Side-chain preferences of a minibinder against a Maribacter Por secretion system protein

The target is a Por secretion system C-terminal sorting domain-containing protein from Maribacter, with the sequence: MKNVLLYFIFITTIHVGFSQSNKHEISVDIKNTIKIKVFPNPATNVINVLGLNNSPNASIIITDIYGTQVISHQWVINHNALNIPINKLEKGIYLITIQTEHQNIHRKFFKE

The starting design is a 79-residue minibinder with the sequence: SNISPNYYDPELLEFIKKEVKRLIKKHIKKAKTIPEAMDMLMMIAYLISQKFPMSDKMYYYFGKFFESESSKVYKKLEQ

The two are predicted to dock like this:
Amino acid sequence: MKNVLLYFIFITTIHVGFSQSNKHEISVDIKNTIKIKVFPNPATNVINVLGLNNSPNASIIITDIYGTQVISHQWVINHNALNIPINKLEKGIYLITIQTEHQNIHRKFFKE
Amino acid sequence: SNISPNYYDPELLEFIKKEVKRLIKKHIKKAKTIPEAMDMLMMIAYLISQKFPMSDKMYYYFGKFFESESSKVYKKLEQ
């Protein structure tokens, strides 16, 4: 029975290694990440996001470093992009979260 | 087609700026609400990104310009 336990550990190790190798082939996931552009950064009045899939109901949430939601909006994505006014935000670091049925995007930006 | 992150073409950027202003002028009369203006600006940003490959440096300067133009559009709707 020791061989069964050792075999399980070996299989788990191989899966982690293969997952890392397959996730190193995550050129697909990295490719999707590279397609997402958030600009300008730093931003003053408006933040743009490109590379989004279209969605009839996207949840857009911007949070500060304390996790407080400072912008929360539902929007139809028709042009693979977002253009969001941020002029009323205080200077600082923010996280934009965009959730659809097909994408869950998290990006940091600096408001100046 | 490898574009250096620091590559900067000011003539292309000026052309892009003119094209953005032309597209805003063409479509602004149909953008009577904030959601419609956001949709127009999303369309324009997407079209520019597909037509004109830009470096990271150019995206920063394009972004500052586009941010300024977006603000002007939104301000007009608040008046």

The site spans two stretches of strand and loop on the target. One runs from K37 to L50, includes the nonpolar F39, P40 and V46, and faces helix 3 of the binder. The other, roughly W75 to P85, mixes nonpolar groups with the polar N78, H79 and N83 and mainly faces helix 2. Both helices reach target N83.

All structures and outcomes here are computed, with each verdict resting on a model's score for the predicted interface and none on an experiment. Each candidate carries one or more swaps in the binder and is compared with the working design, the best sequence up to that point.

Y74->W is predicted to impair binding. In helix 3, the tyrosine lies against target V46 and P85 and hydrogen bonds to both the backbone and the side chain of target N83. Tryptophan keeps P85 and the side-chain bond, but loses the backbone bond and meets target V4 in place of V46. The larger indole probably cannot reproduce the placement of the tyrosine ring and its hydroxyl, and Y74 stays.

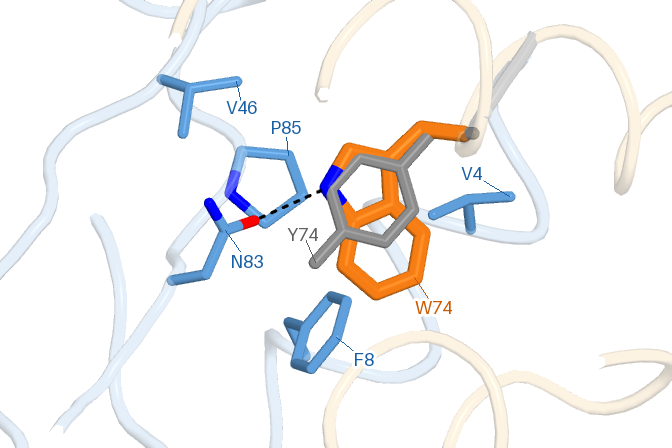
Y74->W with target V4, F8, V46, N83 and P85, the old binder superposed on the new pose; the old side chain is gray, the new one orange and target residues blue. Only one of the repeated predictions is pictured each time, with dashes for its possible hydrogen bonds; the text goes by what most predictions agree on, which may be fewer bonds.

A31->V + G63->S + Y74->F gives a far poorer predicted binder. Beforehand, binder A31 sits in a loop without lasting target contact, G63 in helix 3 grazes target F39 and P40, and Y74 bonds to target N83. The candidate cannot be placed reliably on the target, so its contacts are unknown. Added bulk at 63 and the missing hydroxyl at 74 are both plausible causes, which this comparison cannot separate.

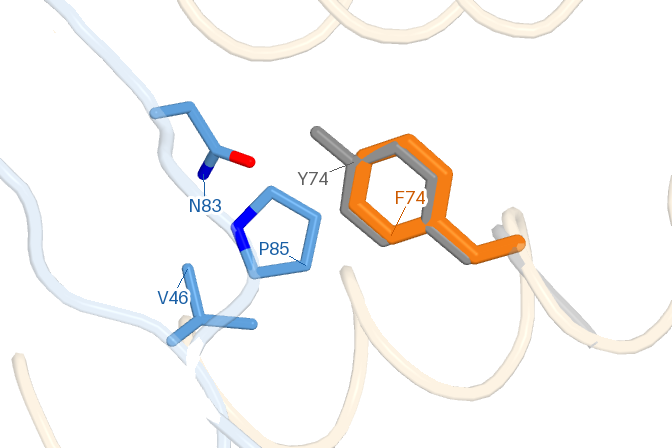
Y74->F with target V46, N83 and P85, the variant superposed on the earlier design's pose.

With S70->A, the modelled interaction gets much weaker. This helix 3 serine touches target V46 and hydrogen bonds to target N83. Alanine removes only the hydroxyl, which suggests that the polar group matters in this sequence, although the model offers no dependable arrangement of the new complex in which to check. The serine is retained.

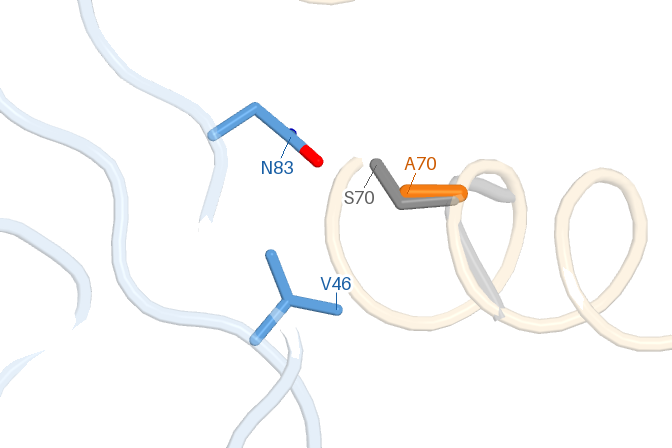
S70->A with target V46 and N83, the variant superposed on the earlier design's pose.

M38->Y is inferior by the score. The methionine, in helix 2, rests against target W75. Tyrosine preserves that contact and adds a hydrogen bond to the backbone of target N83, but binder L41, F66 and E67 lose their respective contacts with target N83, N48 and P40. A rigid ring may gain its local bond at the expense of how both helices sit, where flexible methionine can adapt.

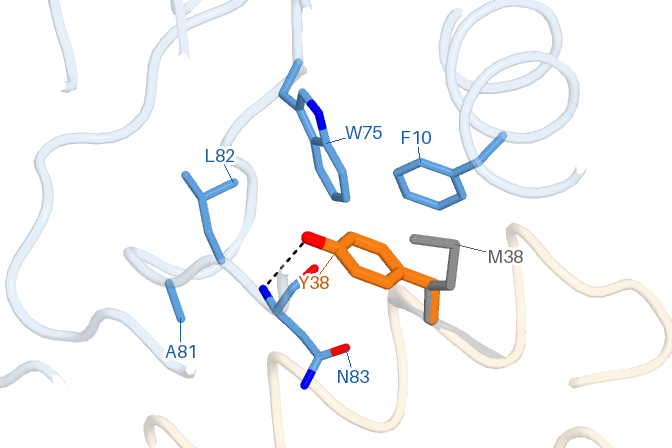
M38->Y with target F10, W75, A81, L82 and N83, the old binder superposed on the new pose.

G63->S, taken alone, is predicted to destabilize the complex severely. Glycine brings helix 3 just within reach of target F39 and P40, and with serine the model finds no trustworthy binding mode. The likely reason is a lack of room for even a small side chain. This swap could by itself account for the earlier result in combination, though that does not clear its companions.

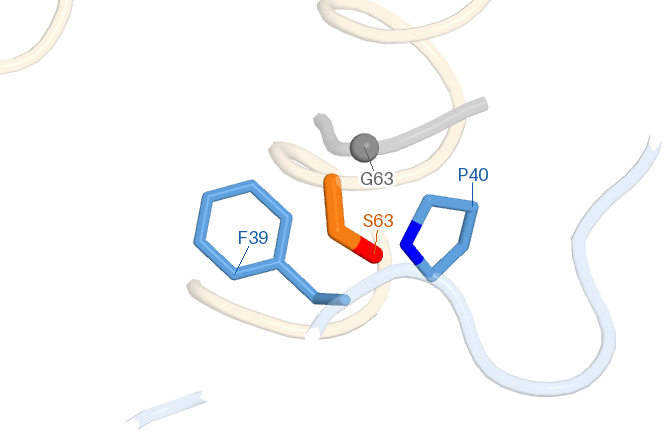
G63->S beside target F39 and P40.

L41->F + Y59->F + Y74->F makes a poorer predicted binder. Binder position 41, in helix 2, still touches target N83, and position 59, in helix 3, still meets target K37, F39 and L50. Binder F74 holds on to target V46 and P85 but forfeits the hydrogen bonds to N83. Among other shifts, binder D39 loses its bond to target H79. The hydroxyl at 74 is the most evident suspect, but its effect is not isolated.

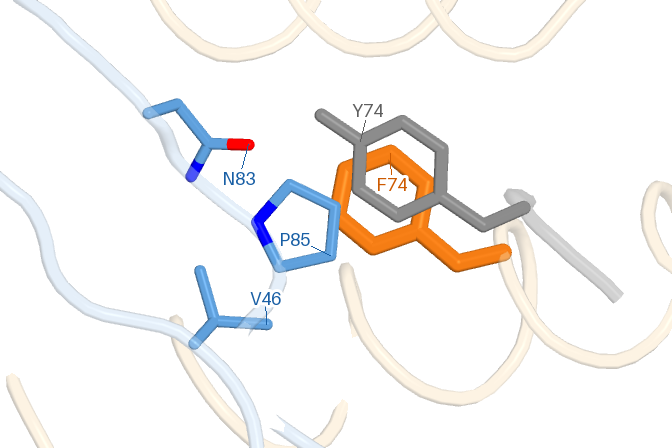
Y74->F beside target V46, N83 and P85.

D39->W weakens the modelled interaction. The helix 2 aspartate hydrogen bonds to N78 and H79 in a target loop, whereas tryptophan only brushes these residues and target W75. Binder Y60 also loses contact with target N41. A short polar group apparently suits this loop better than a large ring that finds little to lie against. The starting sequence remains the working design.

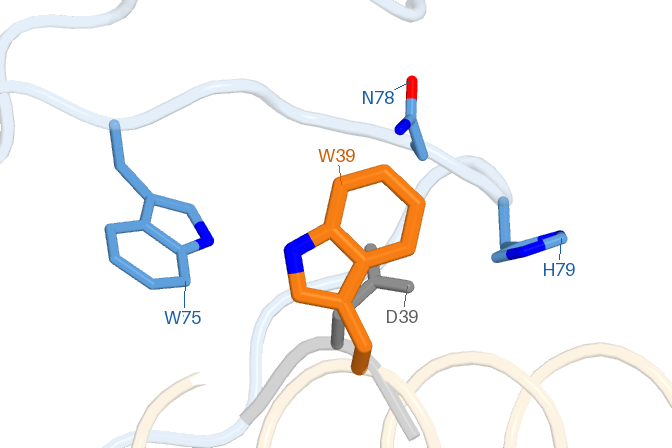
D39->W with target W75, N78 and H79.

F15->E is predicted to improve binding. Position 15 lies in helix 1, and neither residue makes a persistent contact with the target. Elsewhere, binder M38 gains target P85 and binder Y60 gains target P40. Direct contacts do not explain the result; replacing an aromatic group with a charged one may affect how the helices settle. E15 is carried forward.

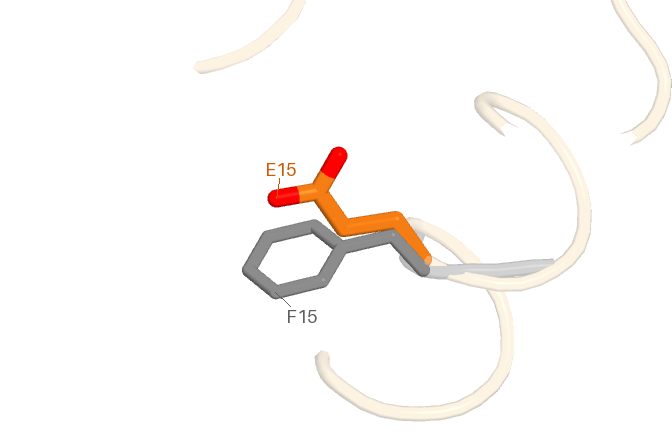
F15->E, the old binder superposed on the new pose, with no target residue near enough to draw.

D39->N + L41->H + F62->V is superior by the score and becomes the working design. Binder D39, bonded only to target H79 in the E15 design, gives way to an asparagine bonded to target N78. Histidine takes over the leucine's contact with target N83, while valine in helix 3 gives up the phenylalanine's contact with target F39. A neutral amide and a polar ring may suit the target's asparagines, but no single swap can be credited. Binder S70 loses its hydrogen bond to N83 here, so that bond is not essential in every sequence.

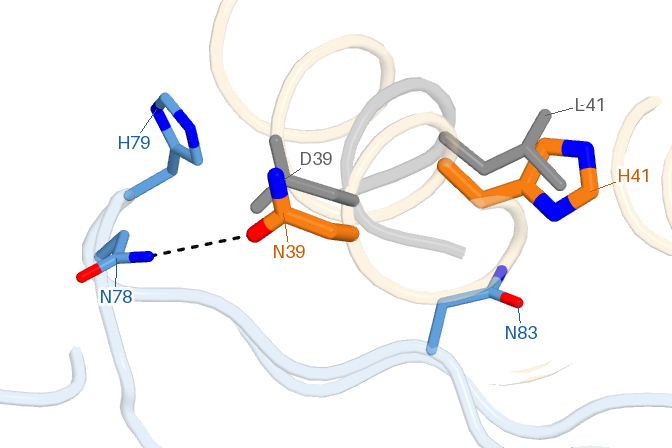
D39->N + L41->H with target N78, H79 and N83.

V62->F is predicted to stabilize the complex. Valine has no regular partner on the target, and the restored phenylalanine again meets target F39, presumably because its ring is long enough to reach the other aromatic surface. This implies that the preceding gain comes from N39, H41 or both, in spite of the valine. F62 is kept alongside them.

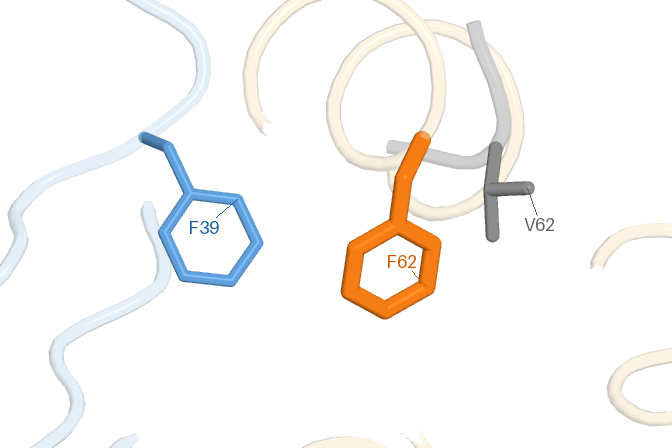
V62->F opposite target F39.

With M42->S, the modelled interaction gets stronger. Methionine in helix 2 spreads across target W75, A81, L82 and N83, and serine touches only A81 and L82. Its neighbors gain, however: binder M38 reaches target I84, and binder N39 recovers a hydrogen bond to target N78. A smaller residue probably lets the helix seat better against this strand, even though it touches less itself. S42 joins the working design.

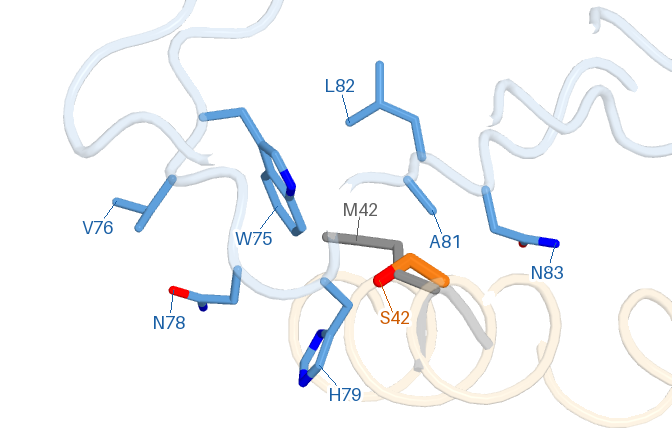
M42->S with target W75, V76, N78, H79, A81, L82 and N83.

Y59->F leaves predicted binding essentially unchanged. Either ring lies against target K37, F39 and L50, so the hydroxyl appears to add little. This makes position 59 a less likely cause of the loss seen with the earlier set of phenylalanine swaps, although the surrounding sequence now differs. The working design keeps Y59.

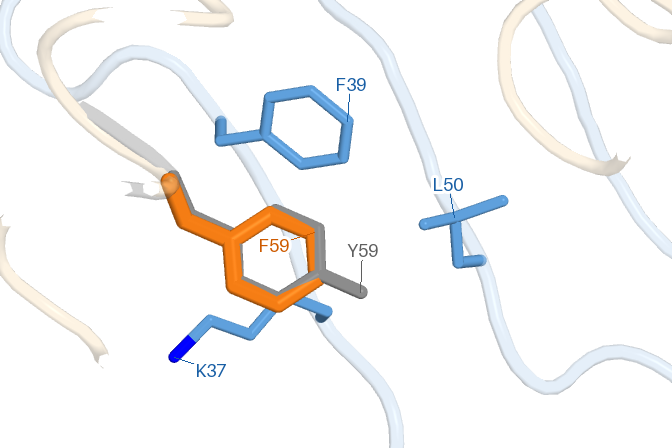
Y59->F against target K37, F39 and L50.

M43->A is about equal by the score. Both residues contact target H79 from helix 2, which suggests that the part of the side chain nearest the backbone is enough and that the rest of the methionine is dispensable. The swap is not adopted.

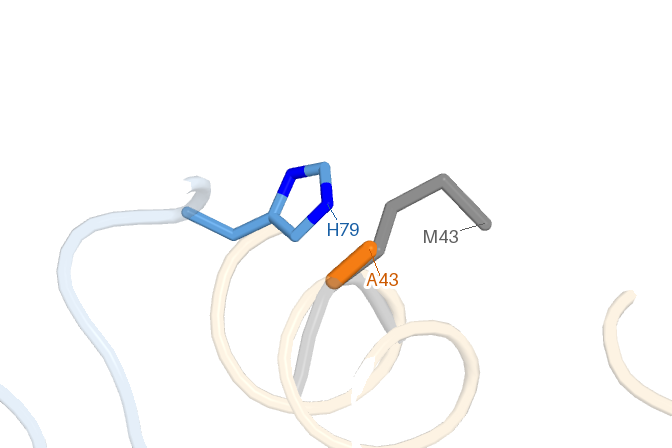
M43->A with target H79, the old binder superposed on the new pose.

Q50->R + E67->G + S71->D yields a comparable predicted binder. Position 50, in helix 2, has no sustained target contact in either form. In helix 3, E67 lies along target P40, T44 and V46 and hydrogen bonds to the backbone of target T44, N45 and V46, while glycine merely skims N45 and V46. Aspartate at 71 keeps the serine's contact with target N45 and adds a hydrogen bond to it. That bond may offset the loss, or E67 may matter less than its contacts suggest. None of these swaps is carried forward.

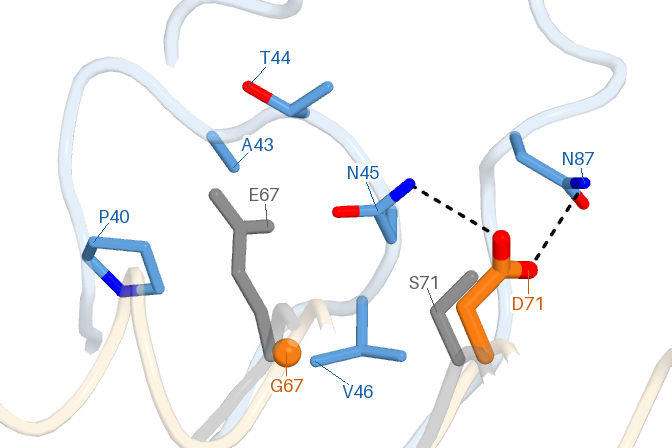
E67->G + S71->D with target P40, A43, T44, N45, V46 and N87.

After F66->Y, the modelled interaction is about as strong as before. The helix 3 ring rests on target N48 in both cases, and the added hydroxyl makes no new hydrogen bond to the target. The shared ring seems to supply the contact, and F66 remains.

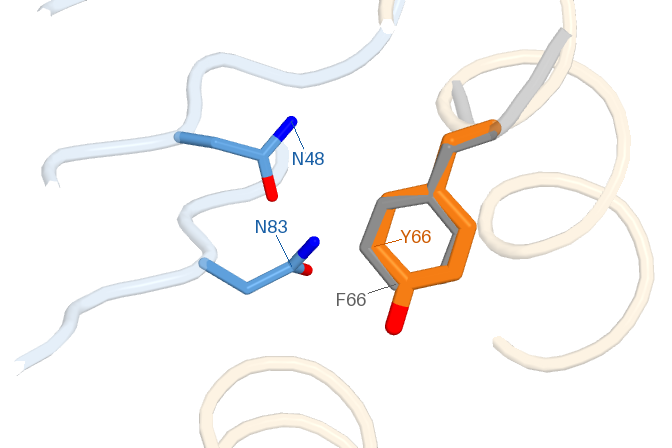
F66->Y near target N48 and N83.

S49->Y is predicted neither to stabilize nor to destabilize the complex appreciably. The helix 2 serine hardly reaches target L50. Tyrosine makes full contact with it, but binder Y59 loses its own contact there, so one ring may simply replace another. A new hydrogen bond from binder S42 to the backbone of target N83 brings no evident net benefit, and S49 stays.

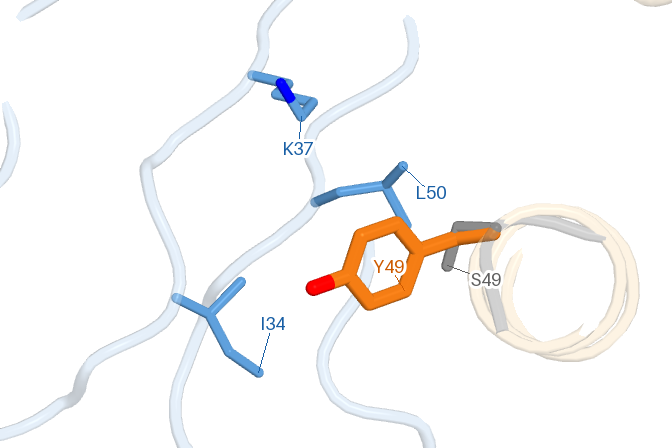
S49->Y with target I34, K37 and L50.

S42->W is predicted to impair binding greatly. Beyond the serine's partners, target A81 and L82, tryptophan reaches target W75, H79 and N83 and bonds to the N83 backbone. Meanwhile binder P35 loses target W75, binder M38 loses target I84, and binder E67 loses its bond to the backbone of target V46. Serine thus ranks above both methionine and tryptophan, consistent with bulk at this position propping the binder away from its other contacts.

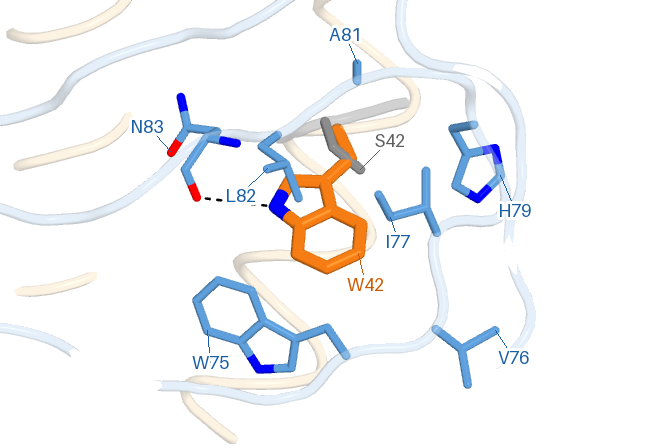
S42->W with target W75, V76, I77, H79, A81, L82 and N83.

G63->V is far inferior by the score. Valine presses against target F39 and P40, which glycine only approaches. Binder H41 and S42 gain hydrogen bonds, but along helix 3, D56 loses its salt bridge to target K37, Y59 loses target L50 and Y60 loses target P40. Together with the serine result, this suggests that a side chain at 63 acts as a wedge between helix and target.

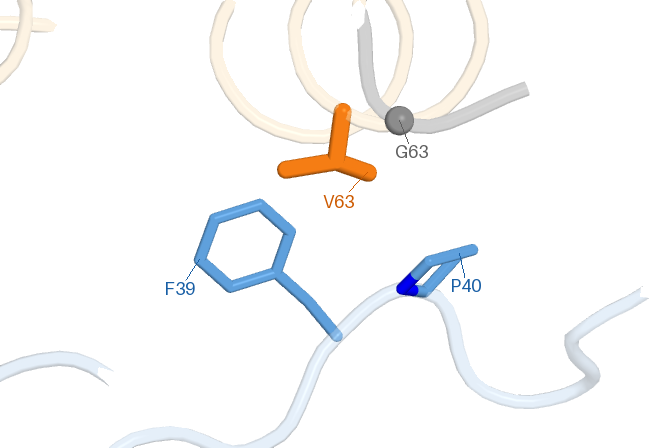
G63->V beside target F39 and P40.

The best design overall carries F15->E + D39->N + L41->H + M42->S. It is a far better predicted binder than the start, with a confidently modelled interface, and its sequence is: SNISPNYYDPELLEEIKKEVKRLIKKHIKKAKTIPEAMNMHSMIAYLISQKFPMSDKMYYYFGKFFESESSKVYKKLEQ

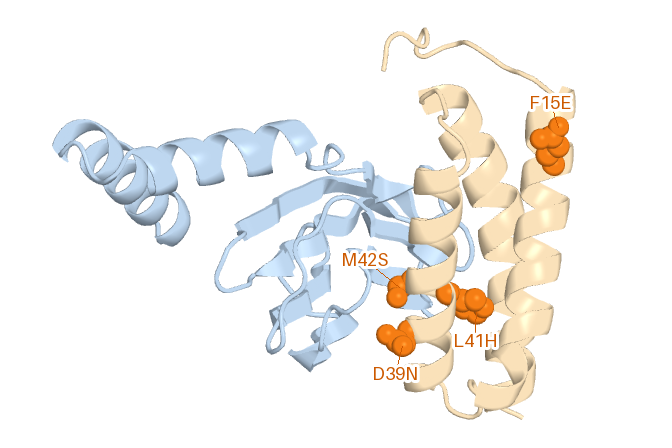
The whole final complex, with the target pale blue, the binder pale orange and side chains that differ from the start as orange spheres.

The predictions favor a binder whose two contact helices lie close against the target, with glycine at 63 facing target F39 and P40 and a small residue, serine, at 42 facing target A81 and L82. Larger groups belong around these points. Helix 3 does best with phenylalanine at 62 for target F39 and tyrosine at 74 for target V46, P85 and N83, and accepts either ring at 59 and 66. On helix 2, flexible methionine at 38 suits target W75, I84 and P85, while polar N39 and H41, supported only as a pair, meet target N78 and N83. Away from the interface, glutamate is preferred to phenylalanine at 15.

Salt bridges from binder D56 and K64 to target K37 and E112 are present but untested by swaps. Binder positions 43 and 49 tolerate the changes tried, as do 50, 67 and 71 in combination. The predictions argue against adding a side chain at 63, placing large rings at 38, 39 or 42, and replacing S70 with alanine or Y74 with tryptophan. On this surface, they favor side chains that let their neighbors stay in contact over those that only extend their own reach.